Student: What are the two starting sequences?

Tutor: The target is an integrase from Burkholderiales, possibly a single domain of it: MNGVPEDFPRGDTAATIPGAQPKFIARKIDGRYVVGLTKEERHERWKYCEDLAQQLADRTLRKHAAGLISDFDAFYKETEQRVRGQGWDLSNEEVIWLMKRTQILAASPL

The binder is an antibody Fv: VH: EVQLVESGGGVVQPGRSLRLSCAASEFTLSKYNLHWVRQAPGKGLEWVALINPFRGKTYYADSVKGRFTISRDNSKNTLYLQMNSLRAEDTAVYYCARLGNFTWPPEDDREVWGQGTTVTVSS VL: EIVMTQSPAFMSATPGDKVNISCKASQDISMSVNWYQQKPGEAAIFIIQEVDDLQPGISPRFSGSGYGTDFTLTINNIESEDAAYYFCLQTYNNPYTFGGGTKVEIK

A model of the two together, with the target as the first chain:
Amino acid sequence: MNGVPEDFPRGDTAATIPGAQPKFIARKIDGRYVVGLTKEERHERWKYCEDLAQQLADRTLRKHAAGLISDFDAFYKETEQRVRGQGWDLSNEEVIWLMKRTQILAASPL
Amino acid sequence: EVQLVESGGGVVQPGRSLRLSCAASEFTLSKYNLHWVRQAPGKGLEWVALINPFRGKTYYADSVKGRFTISRDNSKNTLYLQMNSLRAEDTAVYYCARLGNFTWPPEDDREVWGQGTTVTVSS
Amino acid sequence: EIVMTQSPAFMSATPGDKVNISCKASQDISMSVNWYQQKPGEAAIFIIQEVDDLQPGISPRFSGSGYGTDFTLTINNIESEDAAYYFCLQTYNNPYTFGGGTKVEIK
Repeated sequence: MNGVPEDFPRGDTAATIPGAQPKFIARKIDGRYVVGLTKEERHERWKYCEDLAQQLADRTLRKHAAGLISDFDAFYKETEQRVRGQGWDLSNEEVIWLMKRTQILAASPL
Repeated sequence: EVQLVESGGGVVQPGRSLRLSCAASEFTLSKYNLHWVRQAPGKGLEWVALINPFRGKTYYADSVKGRFTISRDNSKNTLYLQMNSLRAEDTAVYYCARLGNFTWPPEDDREVWGQGTTVTVSS
Repeated sequence: EIVMTQSPAFMSATPGDKVNISCKASQDISMSVNWYQQKPGEAAIFIIQEVDDLQPGISPRFSGSGYGTDFTLTINNIESEDAAYYFCLQTYNNPYTFGGGTKVEIK
């Protein structure tokens, strides 16, 4: 039972509506109201994002080895834009976590 | 072995409906982007539709938007393409695929195509 | 949607030739081009990911280059088994779009 990292998003950030106070949005699940991700949903989202981060890190290492990265900051910004444009049904918080995790994995000795 | 197998093709009249199925073996469909791609006789490849992992957001080519619906049944590990209001120009071999994107997945998660199923729309 | 324009539509080559197939995008798509080979009556085979990443099992005679809007698939020392249609695919934005294809015949 490996736990989801504490920094992984919980999906409980208050919704922001222009001109209104932020409010939490609840879902009805099995007769109960739930704010954010259930434990099971969070674990599934984390495993998906961790797998993506590994794939993106491997891509980064391959492109670097091919001499195609001259500016890592620009490369990661472009990578994030592509992630957001793929329509992968990732929340903003998940994309932020994903990009941070990708950079950690690409910098780590293997 | 990782496989995709299409079924449900056939001959139908214009204006009718048909549902294609794509059964996956040895991987969980809901974890991947799944696509339908078609090829009319003697023509090139045309991307048709996509369903994303998990919550299943969908995208369509302009040529089929409003008429085709991509979906999946996670309990059966099966992808579907519901084709309504069929036209002669929808005649093609239809492939389901787990297409590669810009990431670099492990070998077992890489691109795989089905063998295709033929849809013929003729009066 | 992003239009991918392939050229030439058709070419004939002699074994041993170096062949270049062009794919042009209607907008900047960075490195987001994949290449496919399709022999008659067969499903497409994925040969190159994201400009230049050769897929496992694909001959190193295949290579790719380009960035932004102009992309090239190169087949060095072409062989008779390379006779096929070749397609580019952009994966920058949904909807994904294929190029119109290039038919390569070997004399």

Student: Where do they meet?

Tutor: On a helical face that includes Y48, Q55, L56, R59, K63, E78, R82 and Q86, and on the adjoining loop of G87, W88 and D89. Target residues have no prefix, while H: and L: mark the antibody's heavy and light chains, each numbered sequentially. Every structure and outcome here is computed, and nothing is measured.

Student: What does the first step, L:E50W/L:D52L/L:T91N, do?

Tutor: In CDR-L2, L:E50 forms salt bridges with R59, K63 and R82, and L:D52 with K63. In CDR-L3, the L:T91 backbone hydrogen-bonds to Q86. Predicted binding is reduced, and no reliable pose emerges. Removing acids from a basic patch is a plausible cause, though the replacements cannot be separated.

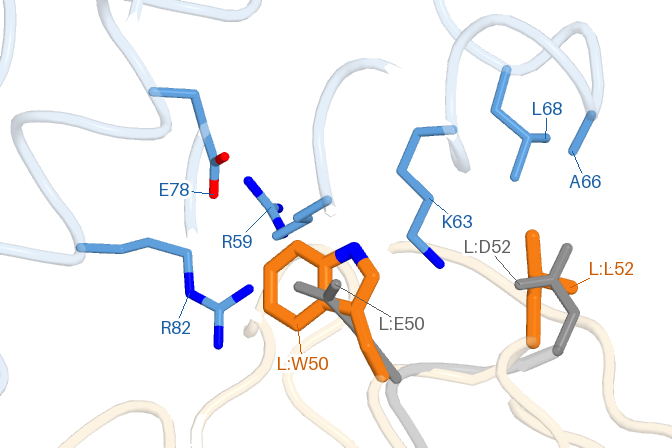
L:E50W/L:D52L laid onto the earlier pose near R59, K63 and R82, with old side chains gray, new ones orange and target residues blue. Here and below, any dashes link polar atoms that lie close in one sampled model; the text goes by what most predictions agree on, which may be fewer bonds.

Student: And H:Y59S?

Tutor: H:Y59, in CDR-H2, rests on G87 and hydrogen-bonds to its backbone. Predicted binding is essentially unchanged. Serine hardly reaches G87, so that contact seems dispensable, but the starting design stays.

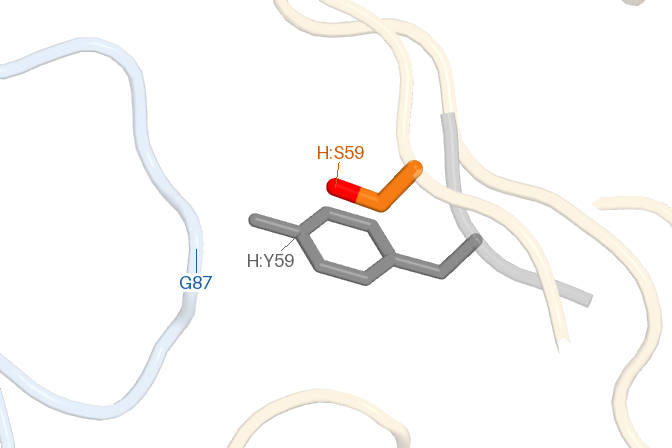
H:Y59S beside G87.

Student: Suppose it comes with others, as H:Y59S/H:T103N/L:E50F?

Tutor: Besides the G87 contact and the L:E50 salt bridges, this involves H:T103 in CDR-H3, which hydrogen-bonds to Q55 and packs against Q55, L56 and W88. The modelled interface deteriorates sharply, leaving no dependable pose. Since H:Y59S alone is tolerated, suspicion falls on the lost acid or the more polar side chain beside L56 and W88.

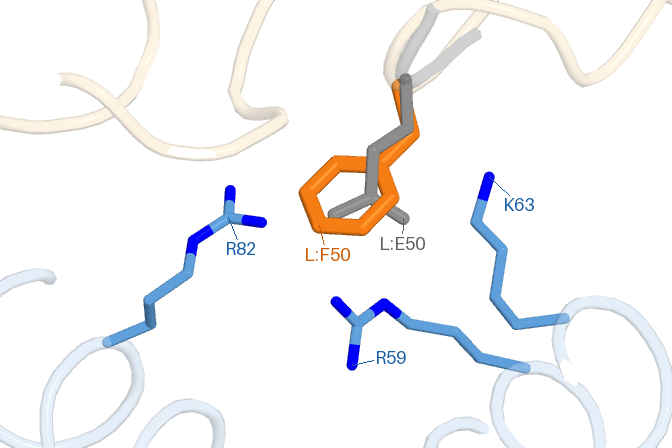
L:E50F laid onto the earlier pose among R59, K63 and R82.

Student: What about H:F102E?

Tutor: H:F102, in CDR-H3, nestles among L56, R59, R82, Q86 and W88. The predicted effect is negative, and the binding geometry becomes uncertain. Despite the arginines, this pocket probably wants a large nonpolar surface, and burying a carboxylate is costly.

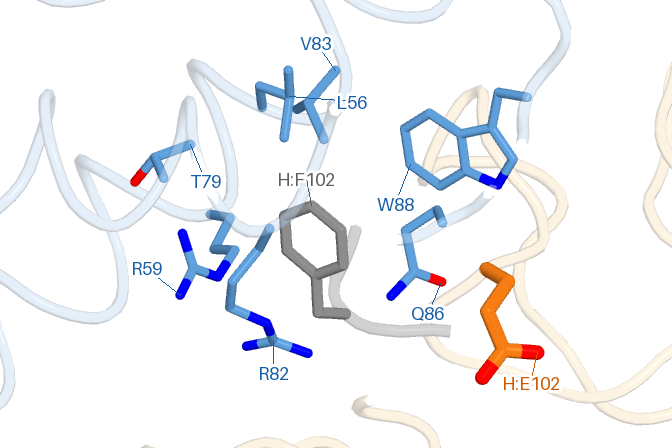
H:F102E laid onto the earlier pose among L56, R59, R82 and W88.

Student: How does H:F102W/L:Y92F/L:N94L fare?

Tutor: H:F102 occupies that pocket, while L:Y92 and L:N94 in CDR-L3 hydrogen-bond with Q86. The modelled interface improves, making this the best design so far. Tryptophan keeps the pocket contacts and adds T79 and V83. L:F92 retains its backbone bond and packs on Q81 and R82, while L:L94 lies against Q86 and bonds backbone to backbone with G85. Fuller packing likely helps, but the credit is shared.

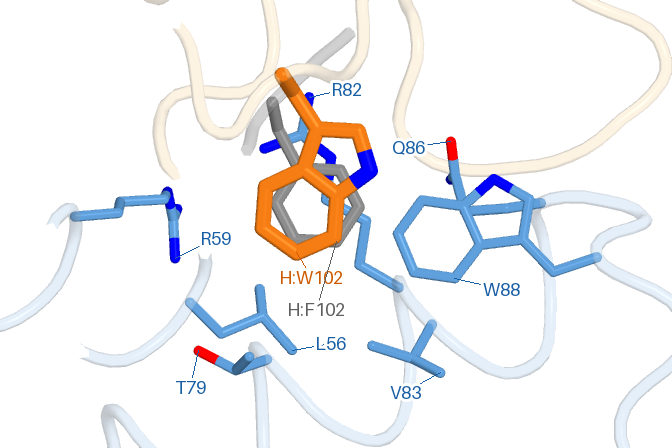
H:F102W with L56, T79, R82, V83 and W88.

Student: From there, H:L50F/L:T91S/L:L94I?

Tutor: H:L50 only grazes Q86 and G87. L:T91 now hydrogen-bonds to R82 and, through its backbone, to Q86, and L:L94 meets G85 and Q86. Predicted binding is about the same, so nothing is kept. H:F50 settles on G87, and the conservative light-chain replacements preserve their contacts.

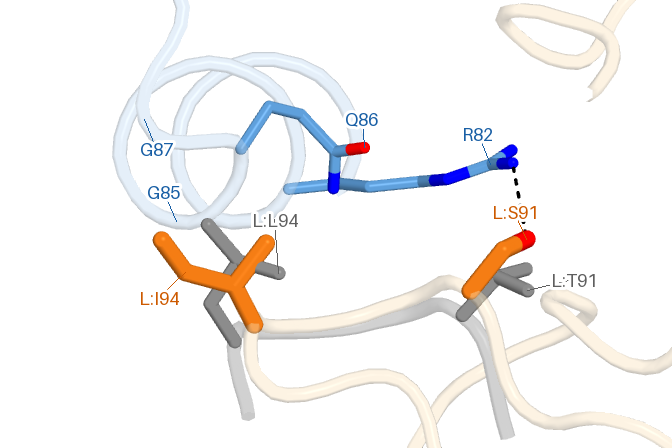
L:T91S/L:L94I near R82, G85 and Q86.

Student: Next, H:R55P/L:T91K/L:F92I?

Tutor: H:R55 forms a salt bridge with D89, L:T91 bonds to R82 and Q86, and L:F92 covers Q81 and R82. This variant is a poorer predicted binder. Proline loses the salt bridge, lysine scarcely meets its neighbours, and isoleucine holds only R82. A positive charge beside R82 may add to those losses.

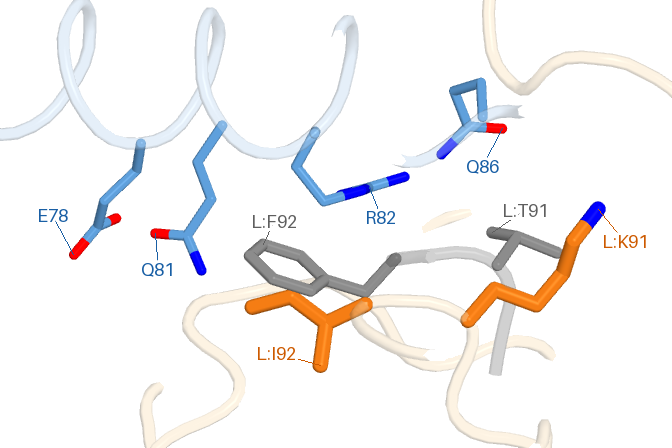
L:F92I/L:T91K near Q81, R82 and Q86.

Student: What happens with H:L50Q/H:N52S/L:S32K?

Tutor: H:L50 and H:N52 just brush the region around G87, whereas L:S32, in CDR-L1, packs against R82 and hydrogen-bonds to it. Predicted binding is greatly reduced, with no trustworthy pose. Lysine could crowd and repel R82, although the heavy-chain replacements may contribute.

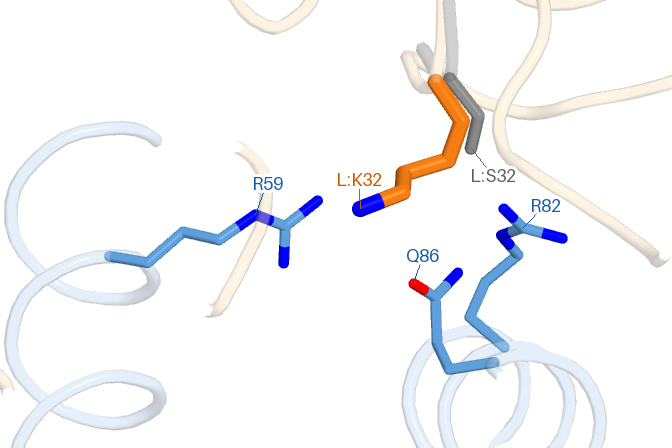
L:S32K near R59, R82 and Q86.

Student: And L:F92V alone?

Tutor: The L:F92 ring lies on Q81 and R82, and its backbone bonds to Q86. The predicted effect is strongly negative. Valine keeps the backbone bond but loses the packing, and H:W102 loses touch with T79. A short, branched side chain apparently cannot cover this surface as the ring does.

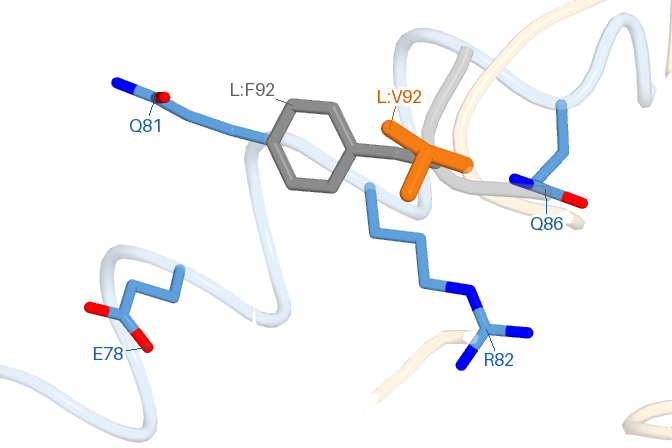
L:F92V near Q81, R82 and Q86.

Student: What of its neighbour, with L:N93D?

Tutor: L:N93 packs against G85. The modelled interface deteriorates. Aspartate finds no lasting contact, and L:Y96 stops packing on Q86. The shape is nearly the same, so the likely problem is a charge without a partner.

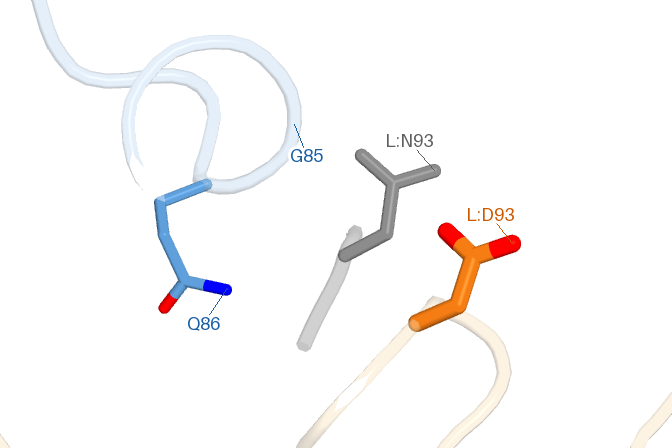
L:N93D beside G85 and Q86.

Student: How about L:S32T?

Tutor: L:S32 sits against R82, hydrogen-bonded to it. The result is a much poorer predicted binder that cannot be placed with confidence. Threonine still has a hydroxyl, which suggests there is no room for its extra methyl group.

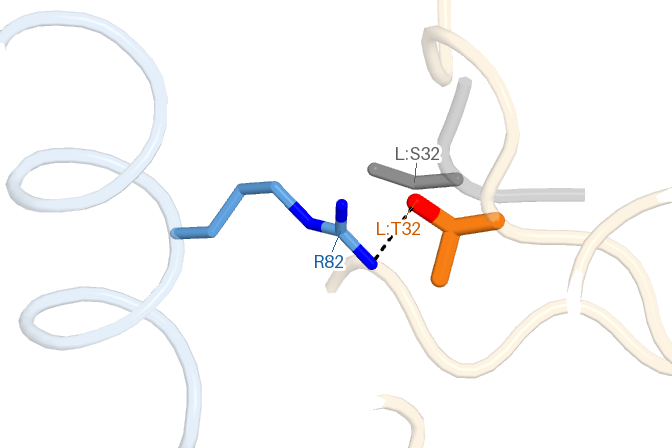
L:S32T beside R82.

Student: What does H:F54E/L:S30K/L:T91W do?

Tutor: H:F54 packs on Y48, L:S30 hydrogen-bonds to E78, and L:T91 bonds to R82 and Q86. Predicted binding is reduced. The pose shifts, glutamate leaves Y48, and lysine and tryptophan merely pack on E78 and R82 respectively. Lost aromatic packing and lost hydrogen bonds could both matter.

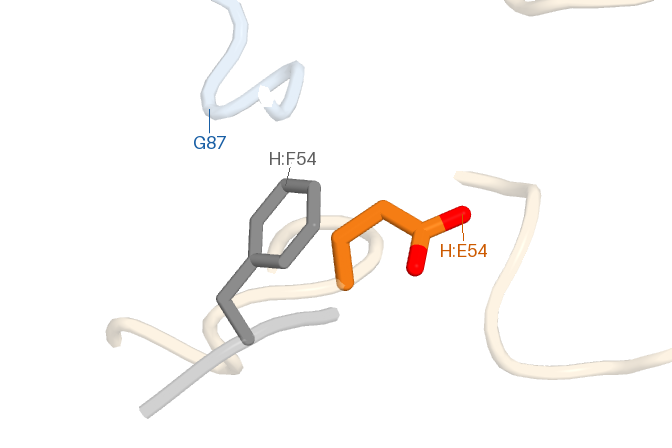
H:F54E near G87, with the old binder laid onto the new pose.

Student: And L:S32N/L:E50D/L:D53I?

Tutor: L:S32 contacts R82, L:E50 pairs with R59, K63 and R82, and L:D53 pairs with K63. The modelled interface deteriorates badly. Asparagine still bonds to R82 and the shorter L:D50 reaches R59 and R82, but neither L:D50 nor L:I53 holds K63. That loss, or extra bulk at L:32, may be responsible.

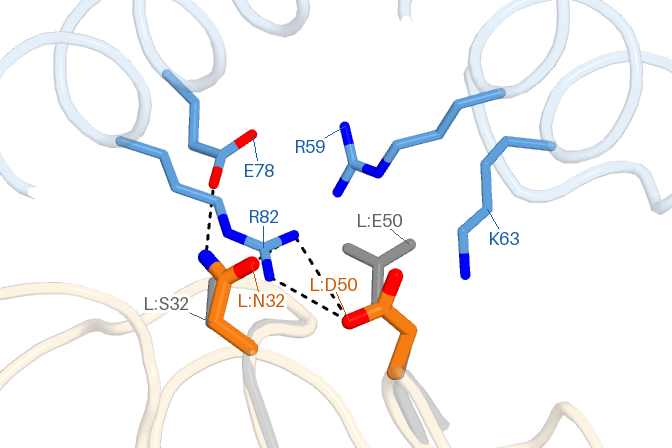
L:E50D/L:S32N near R59, K63 and R82.

Student: What about L:T91D?

Tutor: L:T91 hydrogen-bonds to R82 through its side chain, and to R82 and Q86 through its backbone. The predicted effect is positive, and this becomes the best design so far. Aspartate keeps the backbone bonds and forms a salt bridge with R82. A short acid probably supplies the complementary charge without crowding.

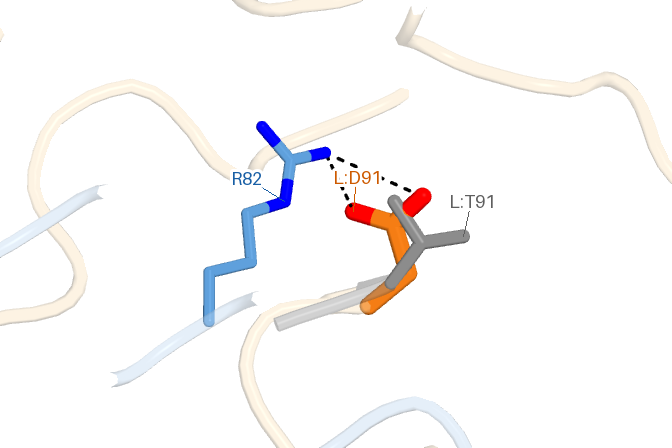
L:T91D beside R82.

Student: Building on that, H:P53S/H:T103L/L:S30A?

Tutor: H:P53 barely meets Y48, H:T103 bonds to Q55 and packs on Q55, L56 and W88, and L:S30 bonds to E78. Predicted binding is improved, so all are carried forward. H:S53 makes no stable contact, and L:A30 simply packs on E78. H:L103 gives up the Q55 bond, keeps the packing and gains a backbone bond to R62. Nearby, H:R55 trades D89 for E44, while H:K57 pairs with D89. Leucine may suit L56 and W88 better, but the CDR-H2 rearrangement could matter as much.

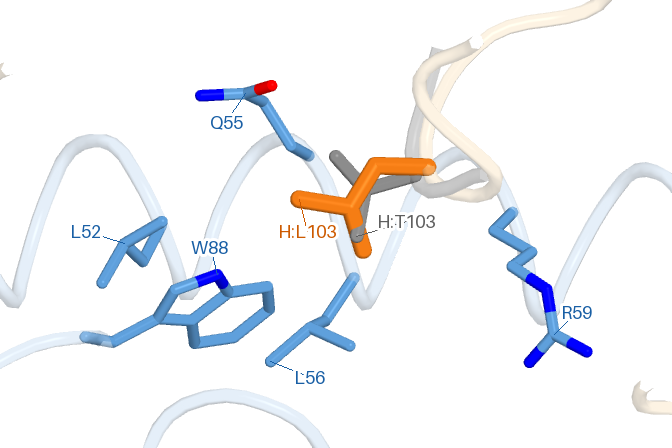
H:T103L with L52, Q55, L56 and W88.

Student: Then H:N52Y?

Tutor: H:N52 hydrogen-bonds to the G87 backbone. Predicted binding is sharply reduced. Tyrosine bonds to W88 and the Q86 backbone and packs on W88, yet H:F54 loses E44 and R45, and H:K57 loses its D89 salt bridge. The large ring seems to win its contacts by displacing the rest of CDR-H2.

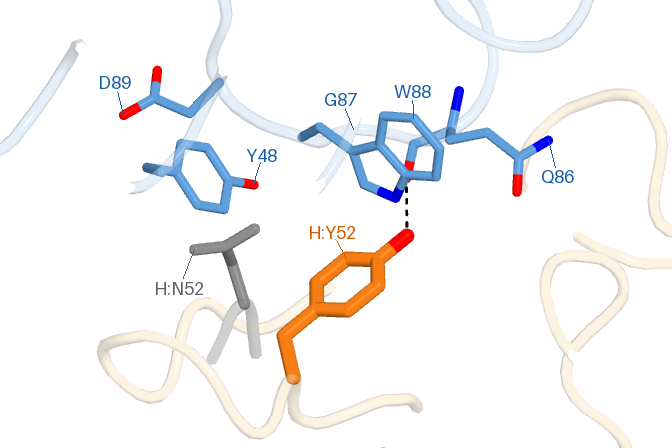
H:N52Y near Q86, G87, W88 and D89.

Student: What comes of L:D28E/L:S32M/L:Y96V?

Tutor: L:D28 lies near the like-charged E78, L:S32 contacts R82, and L:Y96 hydrogen-bonds to Q86. This is a far poorer predicted binder. The pose moves, L:E28 and L:V96 make no persistent contacts, and methionine packs on E78 and R82 without the hydrogen bond. Crowding at L:32 again fits, though it is not isolated here.

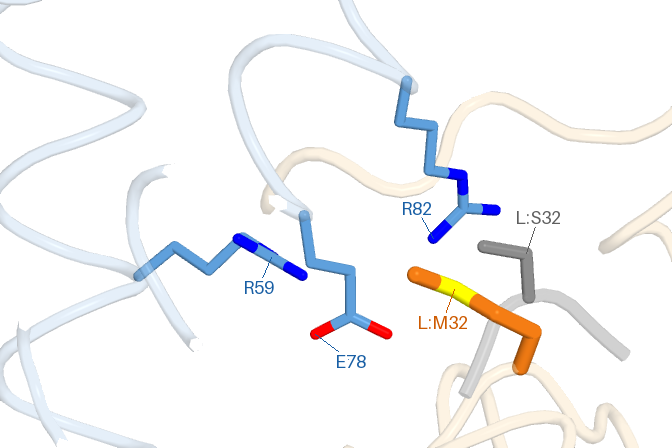
L:S32M near R59, E78 and R82.

Student: And H:R55G/L:S32A/L:Y96F?

Tutor: H:R55 pairs with E44 but sits near R45, L:S32 bonds to R82, and L:Y96 bonds to Q86. Predicted binding is roughly unchanged, and the replacements are not kept. Glycine loses contact, alanine still packs on R82, and phenylalanine only skims G85 and Q86. Losing the salt bridge may be offset by relief from R45's repulsion, and small size at L:32 appears to count for more than the hydroxyl.

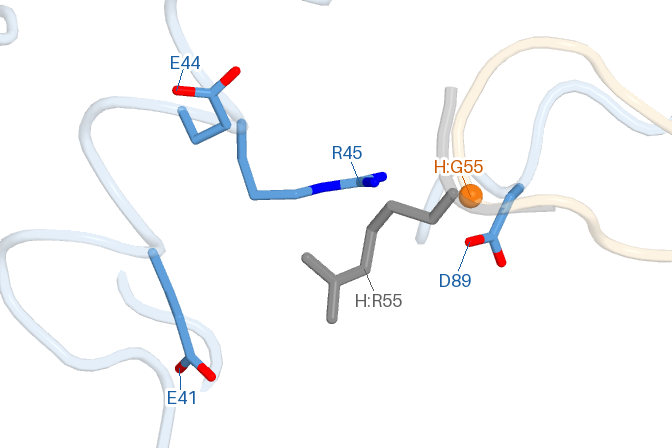
H:R55G near E44, R45 and D89.

Student: Which design comes out best overall?

Tutor: The one carrying H:P53S/H:F102W/H:T103L/L:S30A/L:T91D/L:Y92F/L:N94L, a far better predicted binder than the start, with a confidently modelled interface: VH: EVQLVESGGGVVQPGRSLRLSCAASEFTLSKYNLHWVRQAPGKGLEWVALINSFRGKTYYADSVKGRFTISRDNSKNTLYLQMNSLRAEDTAVYYCARLGNWLWPPEDDREVWGQGTTVTVSS VL: EIVMTQSPAFMSATPGDKVNISCKASQDIAMSVNWYQQKPGEAAIFIIQEVDDLQPGISPRFSGSGYGTDFTLTINNIESEDAAYYFCLQDFNLPYTFGGGTKVEIK

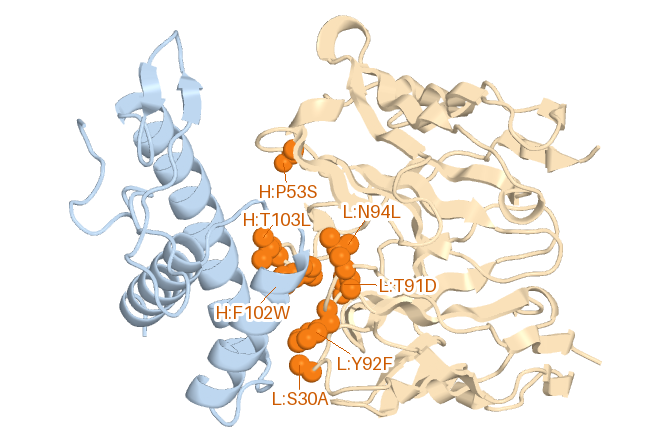
The whole final complex, with the target pale blue, the binder pale orange and side chains that differ from the start as orange spheres.

Student: So what does this target want from a binder?

Tutor: The predictions favor a nonpolar core with well-placed acids beside it. H:102 suits a large aromatic in the pocket of L56, R59, R82, Q86 and W88. Leucine at H:103 and L:94 fits too, though these gains, like that of tryptophan at H:102, come in combinations.

Around R82, they favor aspartate at L:91, an aromatic ring at L:92, and a side chain no larger than serine at L:32. The basic patch of R59, K63 and R82 appears to want L:E50, supported by L:D53, although neither is replaced alone. The side-chain bonds of H:Y59, H:R55 and L:Y96 look less important.

Avoid acids at H:102 and L:93, valine at L:92, bulk at L:32 or H:52, and probably lysine next to R82. A new contact is expected to help only if the surrounding loops can keep theirs.